How does a small protein hold a surface where oily side chains lie among charged ones? The site on 4,4'-diaponeurosporenoate glycosyltransferase from Actinomycetes mixes leucines, prolines and a tryptophan with glutamates, arginines and the open edge of a strand. Covering nonpolar surface is generally favorable, but a polar group that loses its water needs a new partner.

Our binder has 63 residues and meets the site with two helices and a short strand. Every structure and outcome here comes from computation, and none from measurement. Each mutant is made from the current lead, the best design so far, and compared with it.

The target sequence: MNARAHVVIPAHNEEQTLPRLLDALTADAAPGELEIVVVASACTDRTAAVAKAAGTTVLETAVPGKVTALQLGDEVLTGYPRLYVDADVVLSIHDVRALVEALAAPDIAMATPLPLLELDGLGPVVSRAHRAWAQLPSVRQSGVGSGVYALNEQGHALAFPLPDVLADDAWVHRAVPAERKIVVPEARSAVRPAATVRALVRRRARVRLGHRQLDQLGRPAQPGTESGLRTLSQLVRGGAVSVTEAASFSAVVLADRAIARFRRIRGNESEWSTDNTSRLISTHENRAR

The starting binder: MTKEEYEQKKEKTYKVAKKNHDEAVKFYKDDGLKFPETFEEFFNKRGDFYYKMIARANVKIYK

Predicted starting complex, target first:
């Protein structure tokens, strides 16, 4: 009962990505330093077997859903602080230690790493759009998109139990006051972006719908998380984002908005895809026949 | 799940939600702020989903 951190990893068909994460978490960890719970939800691949082979606590369920997996894992954790880590990112024990240290500061309830984008092998539009995205205040100042959030007991009380939402990370971010959150610059989560323009547009649609759902629950976005054209224009003028990067990201956002409008006219909003091409890139590289 | 097991999990869930709401209220009050949700609002957004989840979940645990 002396773990320094308590980790929940929700996993749905992550046999290709999960080993790298578990290796990074455990490689330099002291005995008993981490409590790791993997929740294999609605898996049809070897995700659960991978987690068992790594010696983690494993929960298996046929019930789908990331929030369901997070809550099931959270129920069995034995202490604080708690980290909620996507199965398709890479976070090391050294990053965990930095997050834990930051949570020890007075008046802090939540800590996040910065995402480190792996853009190798992606087409130019996708790469440019992600480079612009990475410069947004939501990413740089709030750690949105890192696939990781860490909560102490006070932060946990503000956010959990989770409601039935698409964007659990956005819910948690909105639940914790801005002055009680910290982005930890020495902690990085390696993140693989959406691999295709279509997948990126679908990701933007999921983000939009998730935020709309949170607005309907009475939890509006906090100041400084906006992503309007003025923000991109300022980033271009300041040299942080090129014109082509801003144009690529704007095109993706506009494509999402246009598709959503056509779907509303036709009454077809329910066909949204959750295809996560960051997992497809890893899976694709390892699905050699 | 038996009816008794379900009711026990519901009671545990209610206690956790109540504890967390009390702590959230205290956390906000210590900063001179008012937590924006009553317990009923808090629970309806969170705890009711948790009840439905445990009714459906069929979890195998490996340690």
């Amino acid at each position: 009962m002396n773990a320094r951190a308590h980790v929940v990893i929700p996993a749905h068909n992550e046999e290709q990505t999960l080993p790298r994460l578990l290796d990074a978490l455990t490689a330099d960890a002291a005995p008993g330093e981490l409590e790791i719970v993997v929740v294999a939800s609605a898996c049809t691949d070897r995700t659960a077997a991978v987690a068992k082979a790594a010696g983690t606590t494993v929960l298996e369920t046929a019930v789908p859903g990331k929030v369901t997996a997070l809550q099931l894992g959270d129920e069995v954790l034995t202490g604080y602080p708690r980290l909620y880590v996507d199965a398709d990112v890479v976070l090391s024990i050294h990053d965990v230690r930095a997050l834990v240290e930051a949570l020890a500061a007075p008046d802090i309830a939540m800590a996040t790493p910065l995402p480190l984008l792996e853009l190798d092998g992606l087409g130019p539009v996708v790469s440019r759009a992600h480079r612009a995205w990475a410069q947004l205040p939501s990413v740089r100042q709030s750690g949105v998109g890192s696939g990781v959030y860490a909560l102490n007991e006070q932060g946990h009380a503000l956010a959990f139990p989770l409601p039935d939402v698409l964007a659990d990370d956005a819910w948690v971010h909105r639940a914790v006051p801005a002055e009680r959150k910290i982005v930890v610059p020495e902690a990085r989560s390696a993140v693989r972006p959406a691999a295709t323009v279509r997948a990126l547009v679908r990701r933007r649609a999921r983000v939009r719908l998730g935020h709309r759902q949170l607005d309907q629950l009475g939890r509006p976005a906090q100041p400084g998380t906006e992503s309007g054209l003025r923000t991109l224009s300022q980033l271009v003028r300041g040299g942080a984002v090129s014109v082509t990067e801003a144009a690529s990201f704007s095109a993706v956002v506009l494509a999402d908005r246009a598709i959503a409008r056509f779907r509303r006219i036709r009454g077809n909003e329910s066909e949204w895809s959750t295809d996560n091409t960051s997992r497809l890139i890893s899976t694709h590289e390892n699905r050699a026949r | 799940m038996t009816k008794e097991e379900y009711e026990q999990k519901k009671e545990k869930t209610y206690k956790v939600a109540k504890k967390n709401h009390d702590e959230a209220v205290k956390f906000y009050k210590d900063d001179g702020l008012k937590f924006p949700e009553t317990f009923e609002e808090f629970f309806n957004k969170r705890g009711d989903f948790y009840y439905k989840m445990i009714a459906r979940a069929n979890v195998k645990i490996y340690k």

## Position 12

With K12H, would the binder be expected to hold the target more firmly? Yes, more firmly. In the binder's first helix, Lys12 forms a salt bridge with target Glu75, whereas histidine only grazes it in this model. Binder Tyr50 also gains contact with target Pro161. These contacts do not clearly explain the gain, but a salt bridge is evidently no guarantee of the best residue. His12 is carried forward.

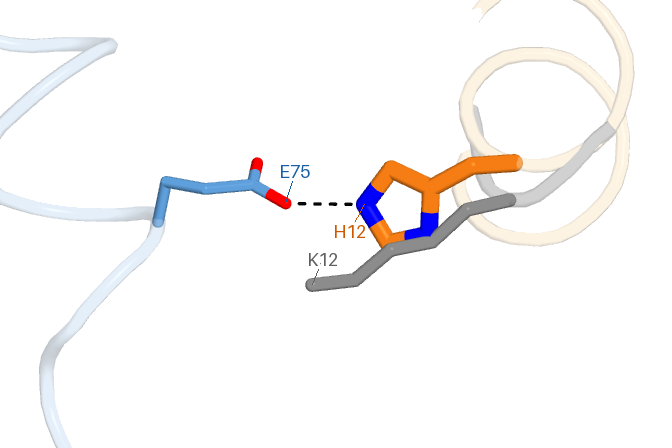
K12H beside target Glu75, with the old side chain in gray, the new one in orange and the target in blue. Throughout, dashed lines are the polar contacts of just the one model drawn; the description keeps to bonds found in a majority of the models.

## Positions 23 and 60

For predicted binding, is E23I+K60S an upgrade or a downgrade? A large upgrade. Binder Glu23 rests against target Ala157, and isoleucine reaches Glu153 as well, plausibly helping by removing a negative charge near that acid. Binder Ser60 keeps the backbone hydrogen bond that lysine makes with target Glu60. This mutant alone cannot divide the credit, and both changes enter the current lead.

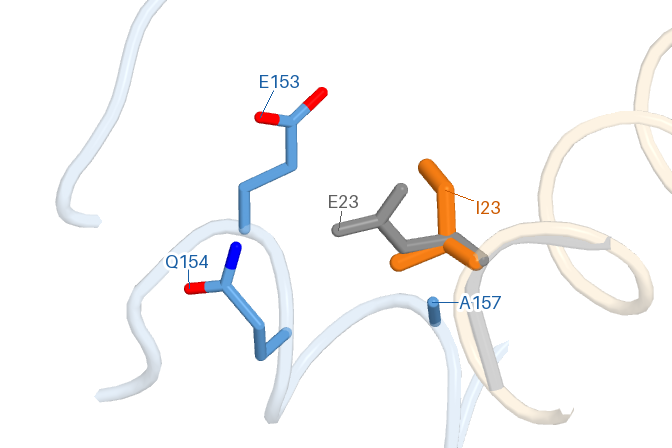
E23I with target Glu153, Gln154 and Ala157.

## Positions 20 and 27

Is modelled binding gained or reduced with N20F+F27T? Greatly reduced. Binder Asn20 hydrogen-bonds to the backbone of target Phe160; phenylalanine spreads over more surface but cannot make that bond. Binder Thr27 keeps the old ring's target neighbors, Gln154, Leu158 and Arg180, and adds a hydrogen bond to Gln154, yet has far less nonpolar bulk. Either trade could be the costly one.

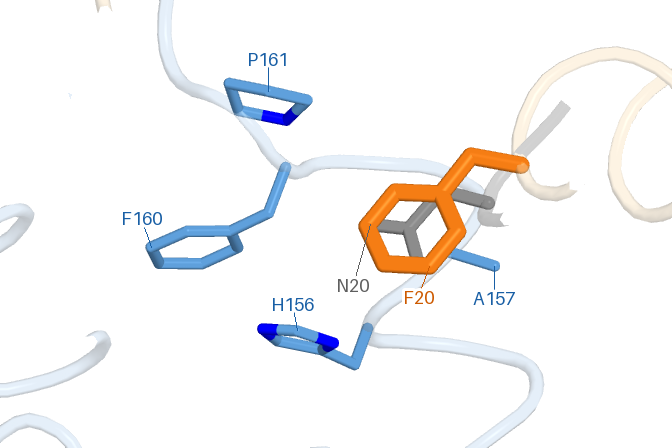
N20F among target His156, Ala157, Phe160 and Pro161.

## Position 56

Would R56K give a firmer predicted hold? No, a weaker one. Arginine and lysine alike only brush target Val63 from the binder's second helix, so the local contacts explain little. Elsewhere, binder His12 and Ile54 stop resting against target Glu75, which may point to an indirect effect.

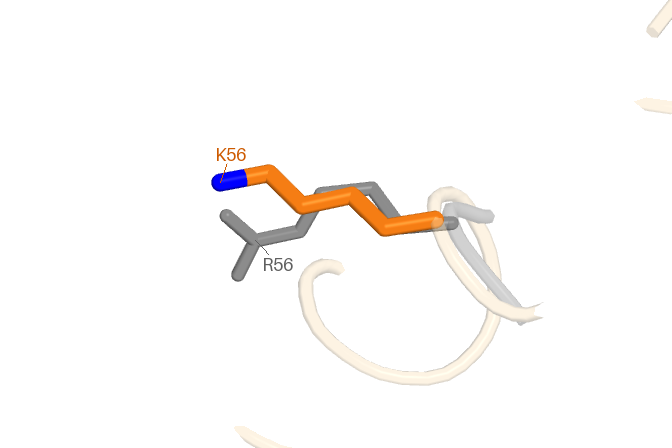
R56K, with no target residue near enough to be drawn.

## Positions 12 and 58

Is H12Y+N58Y an upgrade or a downgrade in computed binding? A large downgrade. In the current lead, binder His12 hydrogen-bonds to target Glu75, and tyrosine keeps the contact without the bond. Binder Tyr58 gains a backbone hydrogen bond with target Thr61, which Asn58 hardly reaches, but binder Met53 loses target Gln71 and Leu72. The bulky rings may disturb the fit.

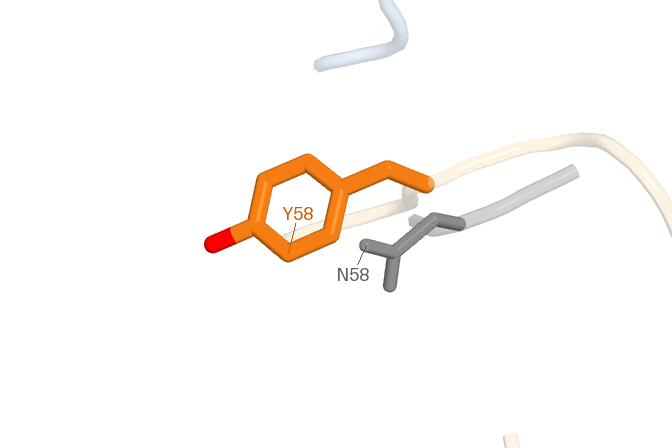
N58Y, with no target residue close enough to show.

## Positions 28 and 42

Does predicted binding rise or fall with Y28F+F42W? It falls. Without its hydroxyl, binder residue 28 still meets target Leu158 and Pro177. Tryptophan at binder position 42 keeps target Pro161 and adds Phe160. However, binder His12 loses target Glu75, and binder Arg46 moves its hydrogen bond from the backbone of target Leu158 to that of Pro161. Such rearrangements may outweigh the added contact.

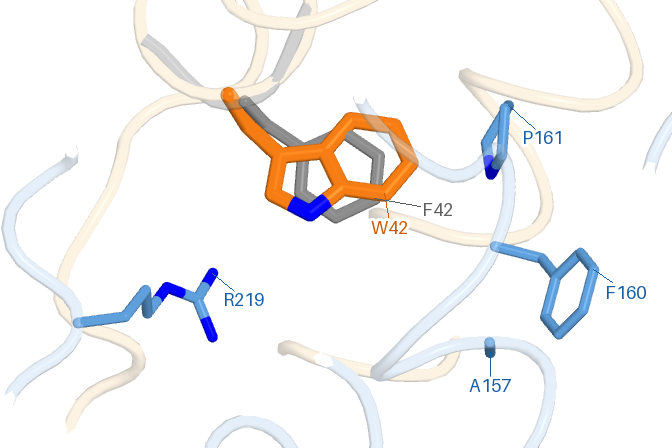
F42W with target Ala157, Phe160, Pro161 and Arg219.

## Positions 27 and 58

Should we expect a tighter grip from F27N+N58L? No, the predicted grip is far weaker. The binder takes a different pose: where its Phe27 lies against target Gln154, Leu158 and Arg180, Asn27 instead meets Pro185 and Arg188. Binder position 58 goes from marginal contact to none that persists. Losing the ring may remove an anchor, although the pair does not isolate it.

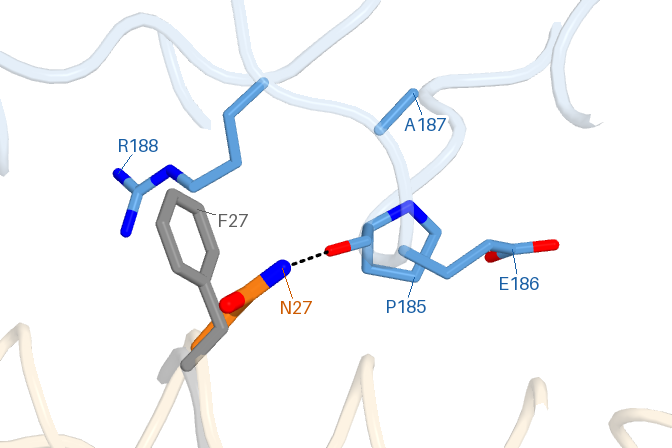
F27N, with the old binder laid onto the new pose, near target Pro185, Glu186, Ala187 and Arg188.

## Position 60

For modelled binding, is S60K a step up or down? A step down. Restoring lysine on its own shows that serine contributes to the current lead. Both residues make the same backbone hydrogen bond with target Glu60, so that bond cannot explain the preference. Binder His12 and Ile54 lose their packing against target Glu75, but the connection is unclear.

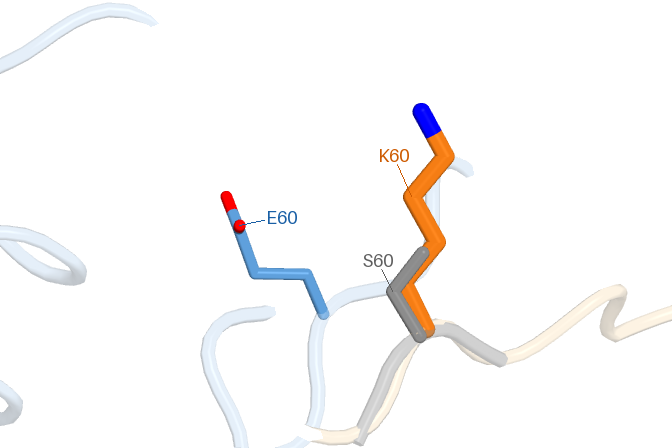
S60K beside target Glu60.

## Positions 42 and 56

Is predicted affinity gained or reduced with F42H+R56A? Sharply reduced. Binder Phe42 lies against target Pro161, while the smaller, more polar histidine only skims that region. Binder position 56 stays at the fringe of target Val63. Aromatic rings pair well with proline, making Phe42 a plausible loss, but R56K warns us against dismissing the other change.

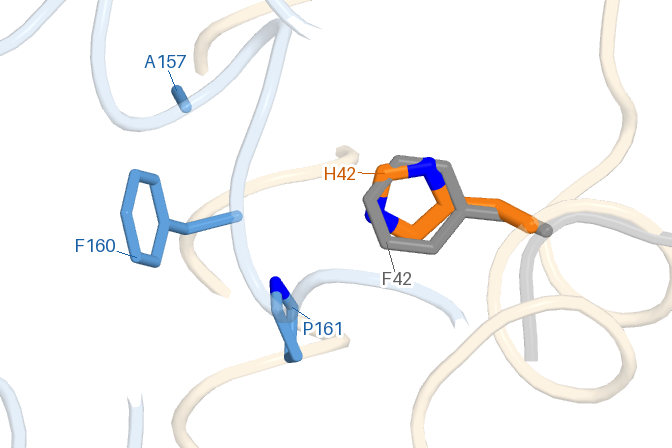
F42H near target Ala157, Phe160 and Pro161.

## Position 49

With F49K, would the modelled binder hold on more firmly? No, less firmly. Binder Phe49, in the second helix, covers target Val67, Pro163 and Asp164. Lysine could in principle pair with that aspartate, yet it finds no lasting partner. The patch seems to favor a broad nonpolar face over a flexible opposite charge.

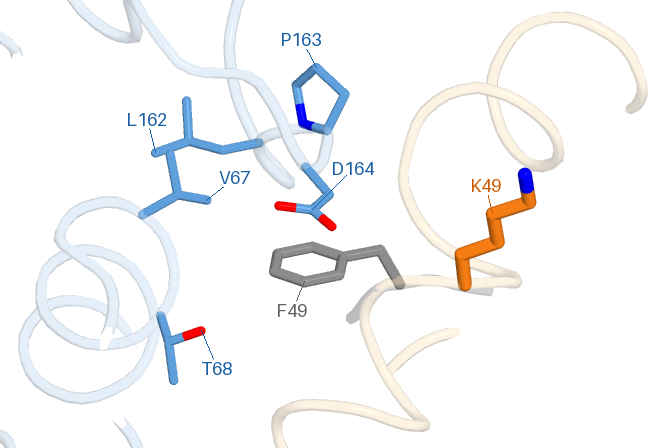
F49K with target Val67, Thr68, Leu162, Pro163 and Asp164.

## Position 12 again

Is H12F an upgrade or a downgrade for predicted binding? A downgrade. Phenylalanine still touches target Glu75 but cannot supply histidine's hydrogen bond. Since lysine also ranks below histidine, and tyrosine makes no such bond in its model, a compact polar ring may be the best fit beside this acid.

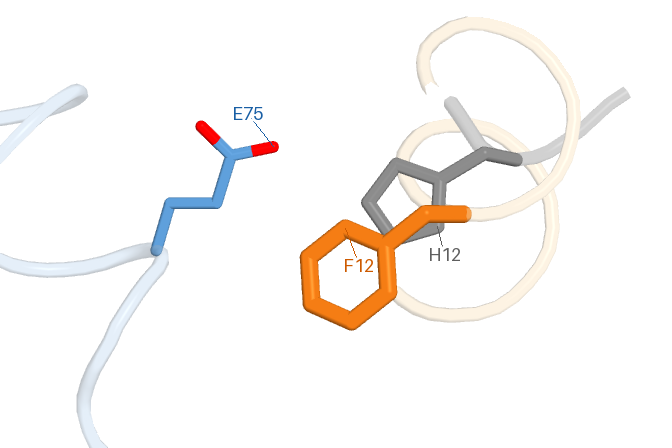
H12F beside target Glu75.

## Positions 23 and 46

Does computed binding grow or shrink with I23V+R46P? It shrinks a great deal. Binder Val23 keeps target Ala157 and exchanges Glu153 for Gln154. Binder Arg46 hydrogen-bonds to the backbone of target Leu158 and lies along Pro161 and Trp171; proline retains only Pro161. Proline also lacks a backbone NH and may distort the second helix, making it the likelier cause.

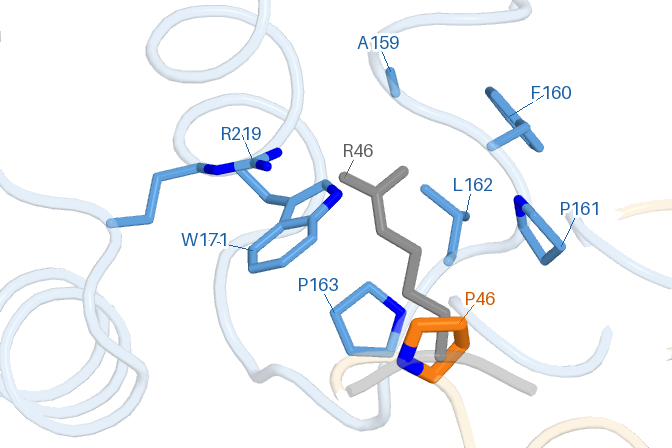
R46P with target Ala159 through Pro163, Trp171 and Arg219.

## Positions 54 and 59

Would I54H+V59I tighten the predicted hold? No, it loosens it. Binder His54 turns isoleucine's contact with target Glu75 into a hydrogen bond and reaches Leu72. Binder Ile59 meets target Leu59 and Leu72, just as valine does. Nothing local clearly explains the decline, though binder Met53 loses target Gln71, perhaps through crowding.

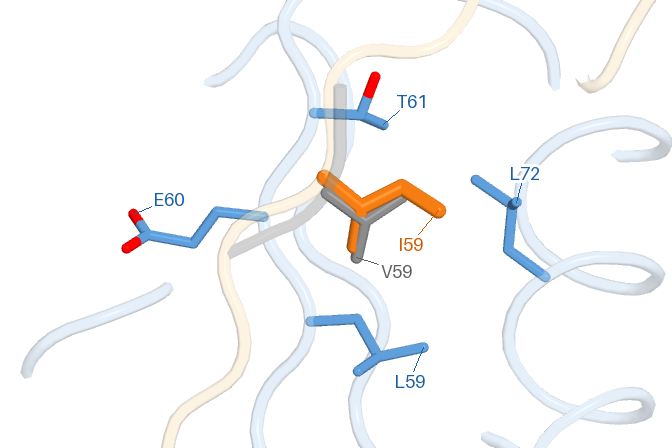
V59I among target Leu59, Glu60, Thr61 and Leu72.

## Position 37

For computed binding, is E37P a step up or down? A long step down. From the loop between the binder's helices, Glu37 forms a salt bridge with target Arg219, whereas proline makes no stable contact. The lost charge pair probably matters, although proline may also reshape the loop.

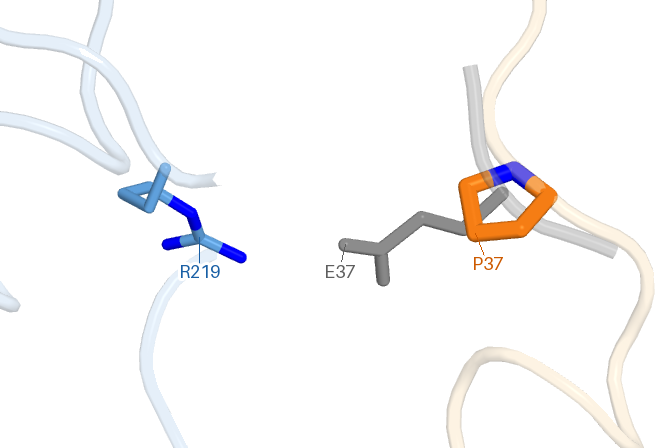
E37P beside target Arg219.

## Positions 23 and 46 again

Is predicted binding gained or reduced with I23M+R46D? Greatly reduced. The complex cannot be modelled reliably, so we have no new contacts to read. In the current lead, binder Ile23 meets target Glu153 and Ala157, and binder Arg46 sits near the like charge of target Arg219. Aspartate would relieve that repulsion, but is probably too short to replace arginine's packing and hydrogen bond. Methionine's share is unknown.

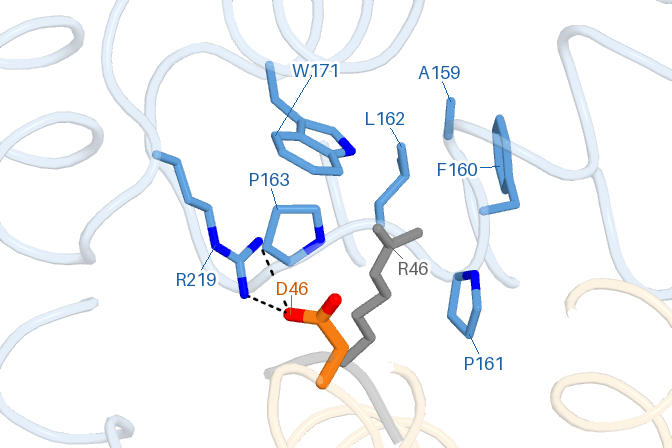
R46D with target Ala159 through Pro163, Trp171 and Arg219.

## Positions 49 and 54

Would the binder be expected to grip harder with F49T+I54M? No, less hard. Binder Thr49 scarcely reaches target Pro163 and Asp164, which phenylalanine covers. Binder Met54 extends beyond target Glu75 to Gln71 and Leu72, but its neighbor Met53 loses those same partners along with Thr68. The added contact may thus be only an exchange, leaving the missing ring uncompensated.

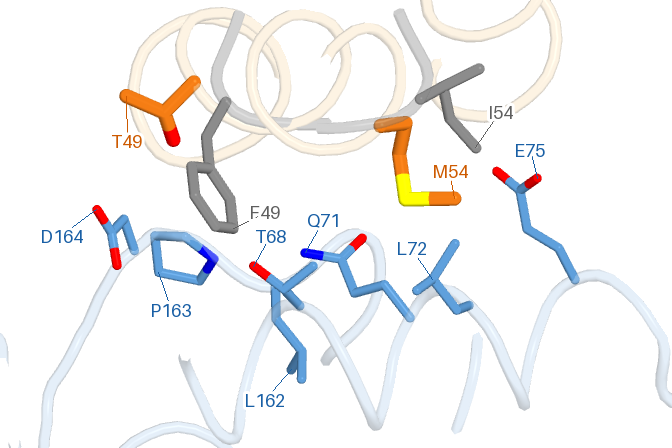
F49T+I54M with target Thr68, Gln71, Leu72, Glu75, Leu162, Pro163 and Asp164.

## Positions 13 and 45

For predicted binding, is T13F+K45L an upgrade or a downgrade? An upgrade. Binder Thr13 has no regular partner, while phenylalanine reaches target Pro161. Binder Lys45 hydrogen-bonds to the backbone of target Leu217 but sits near positive Arg219; leucine sheds both bond and repulsion and settles against Pro163 and Trp171. Better nonpolar coverage plausibly explains the gain, even though binder His12 loses its hydrogen bond to target Glu75. Neither change is tested alone, and both are kept.

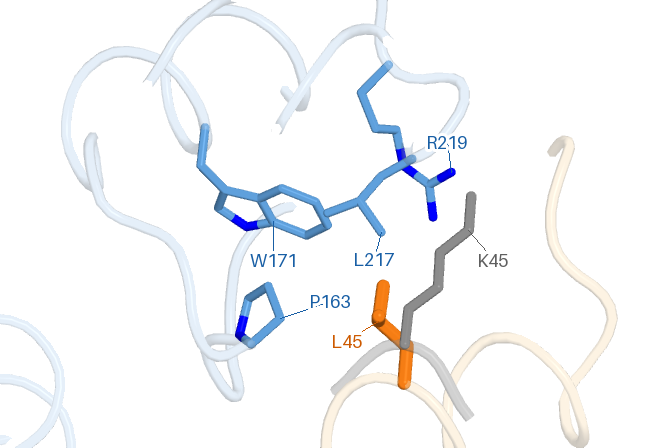
K45L with target Pro163, Trp171, Leu217 and Arg219.

## What this target asks of a binder

The best design carries K12H+T13F+E23I+K45L+K60S. Its predicted binding is far better than that of the start, and its interface is modelled with confidence.

Its sequence: MTKEEYEQKKEHFYKVAKKNHDIAVKFYKDDGLKFPETFEEFFNLRGDFYYKMIARANVSIYK

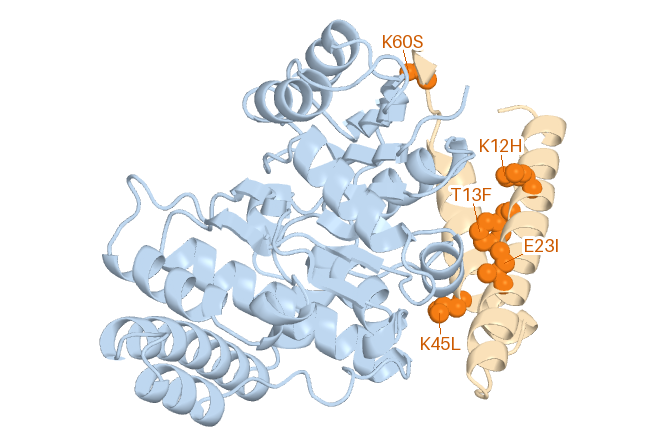
The whole final complex, with the target in pale blue, the binder in pale orange and side chains that differ from the start as orange spheres.

The predictions favor nonpolar cover for target Leu158, Pro161, Pro163 and Trp171, supplied by aromatic rings at binder positions 13, 27, 28, 42 and 49 and by leucine at 45. They also favor isoleucine at binder position 23, beside target Glu153 and Ala157. Of these, only position 49 is changed alone, so the others rest mainly on paired changes.

Around that core, the favored design keeps specific polar partners: binder Asn20 and Arg46 bond to the backbone of the target loop, and binder Glu37 pairs with target Arg219. Binder Asp31 and Tyr50, never varied, meet target Arg180 and Glu75 respectively, while binder residues 60 to 62 run along the target's strand. Histidine at binder position 12, arginine at 56 and serine at 60 are preferred for reasons the contacts do not fully reveal.

The predictions argue against trading the binder's nonpolar rings for small or polar residues, against proline at 37 or 46, and against reversing the charge at 46. Extra bulk or an additional hydrogen bond is not enough in itself; the favored binder covers the target's oily surface while keeping partners for its exposed backbone and nearby charges.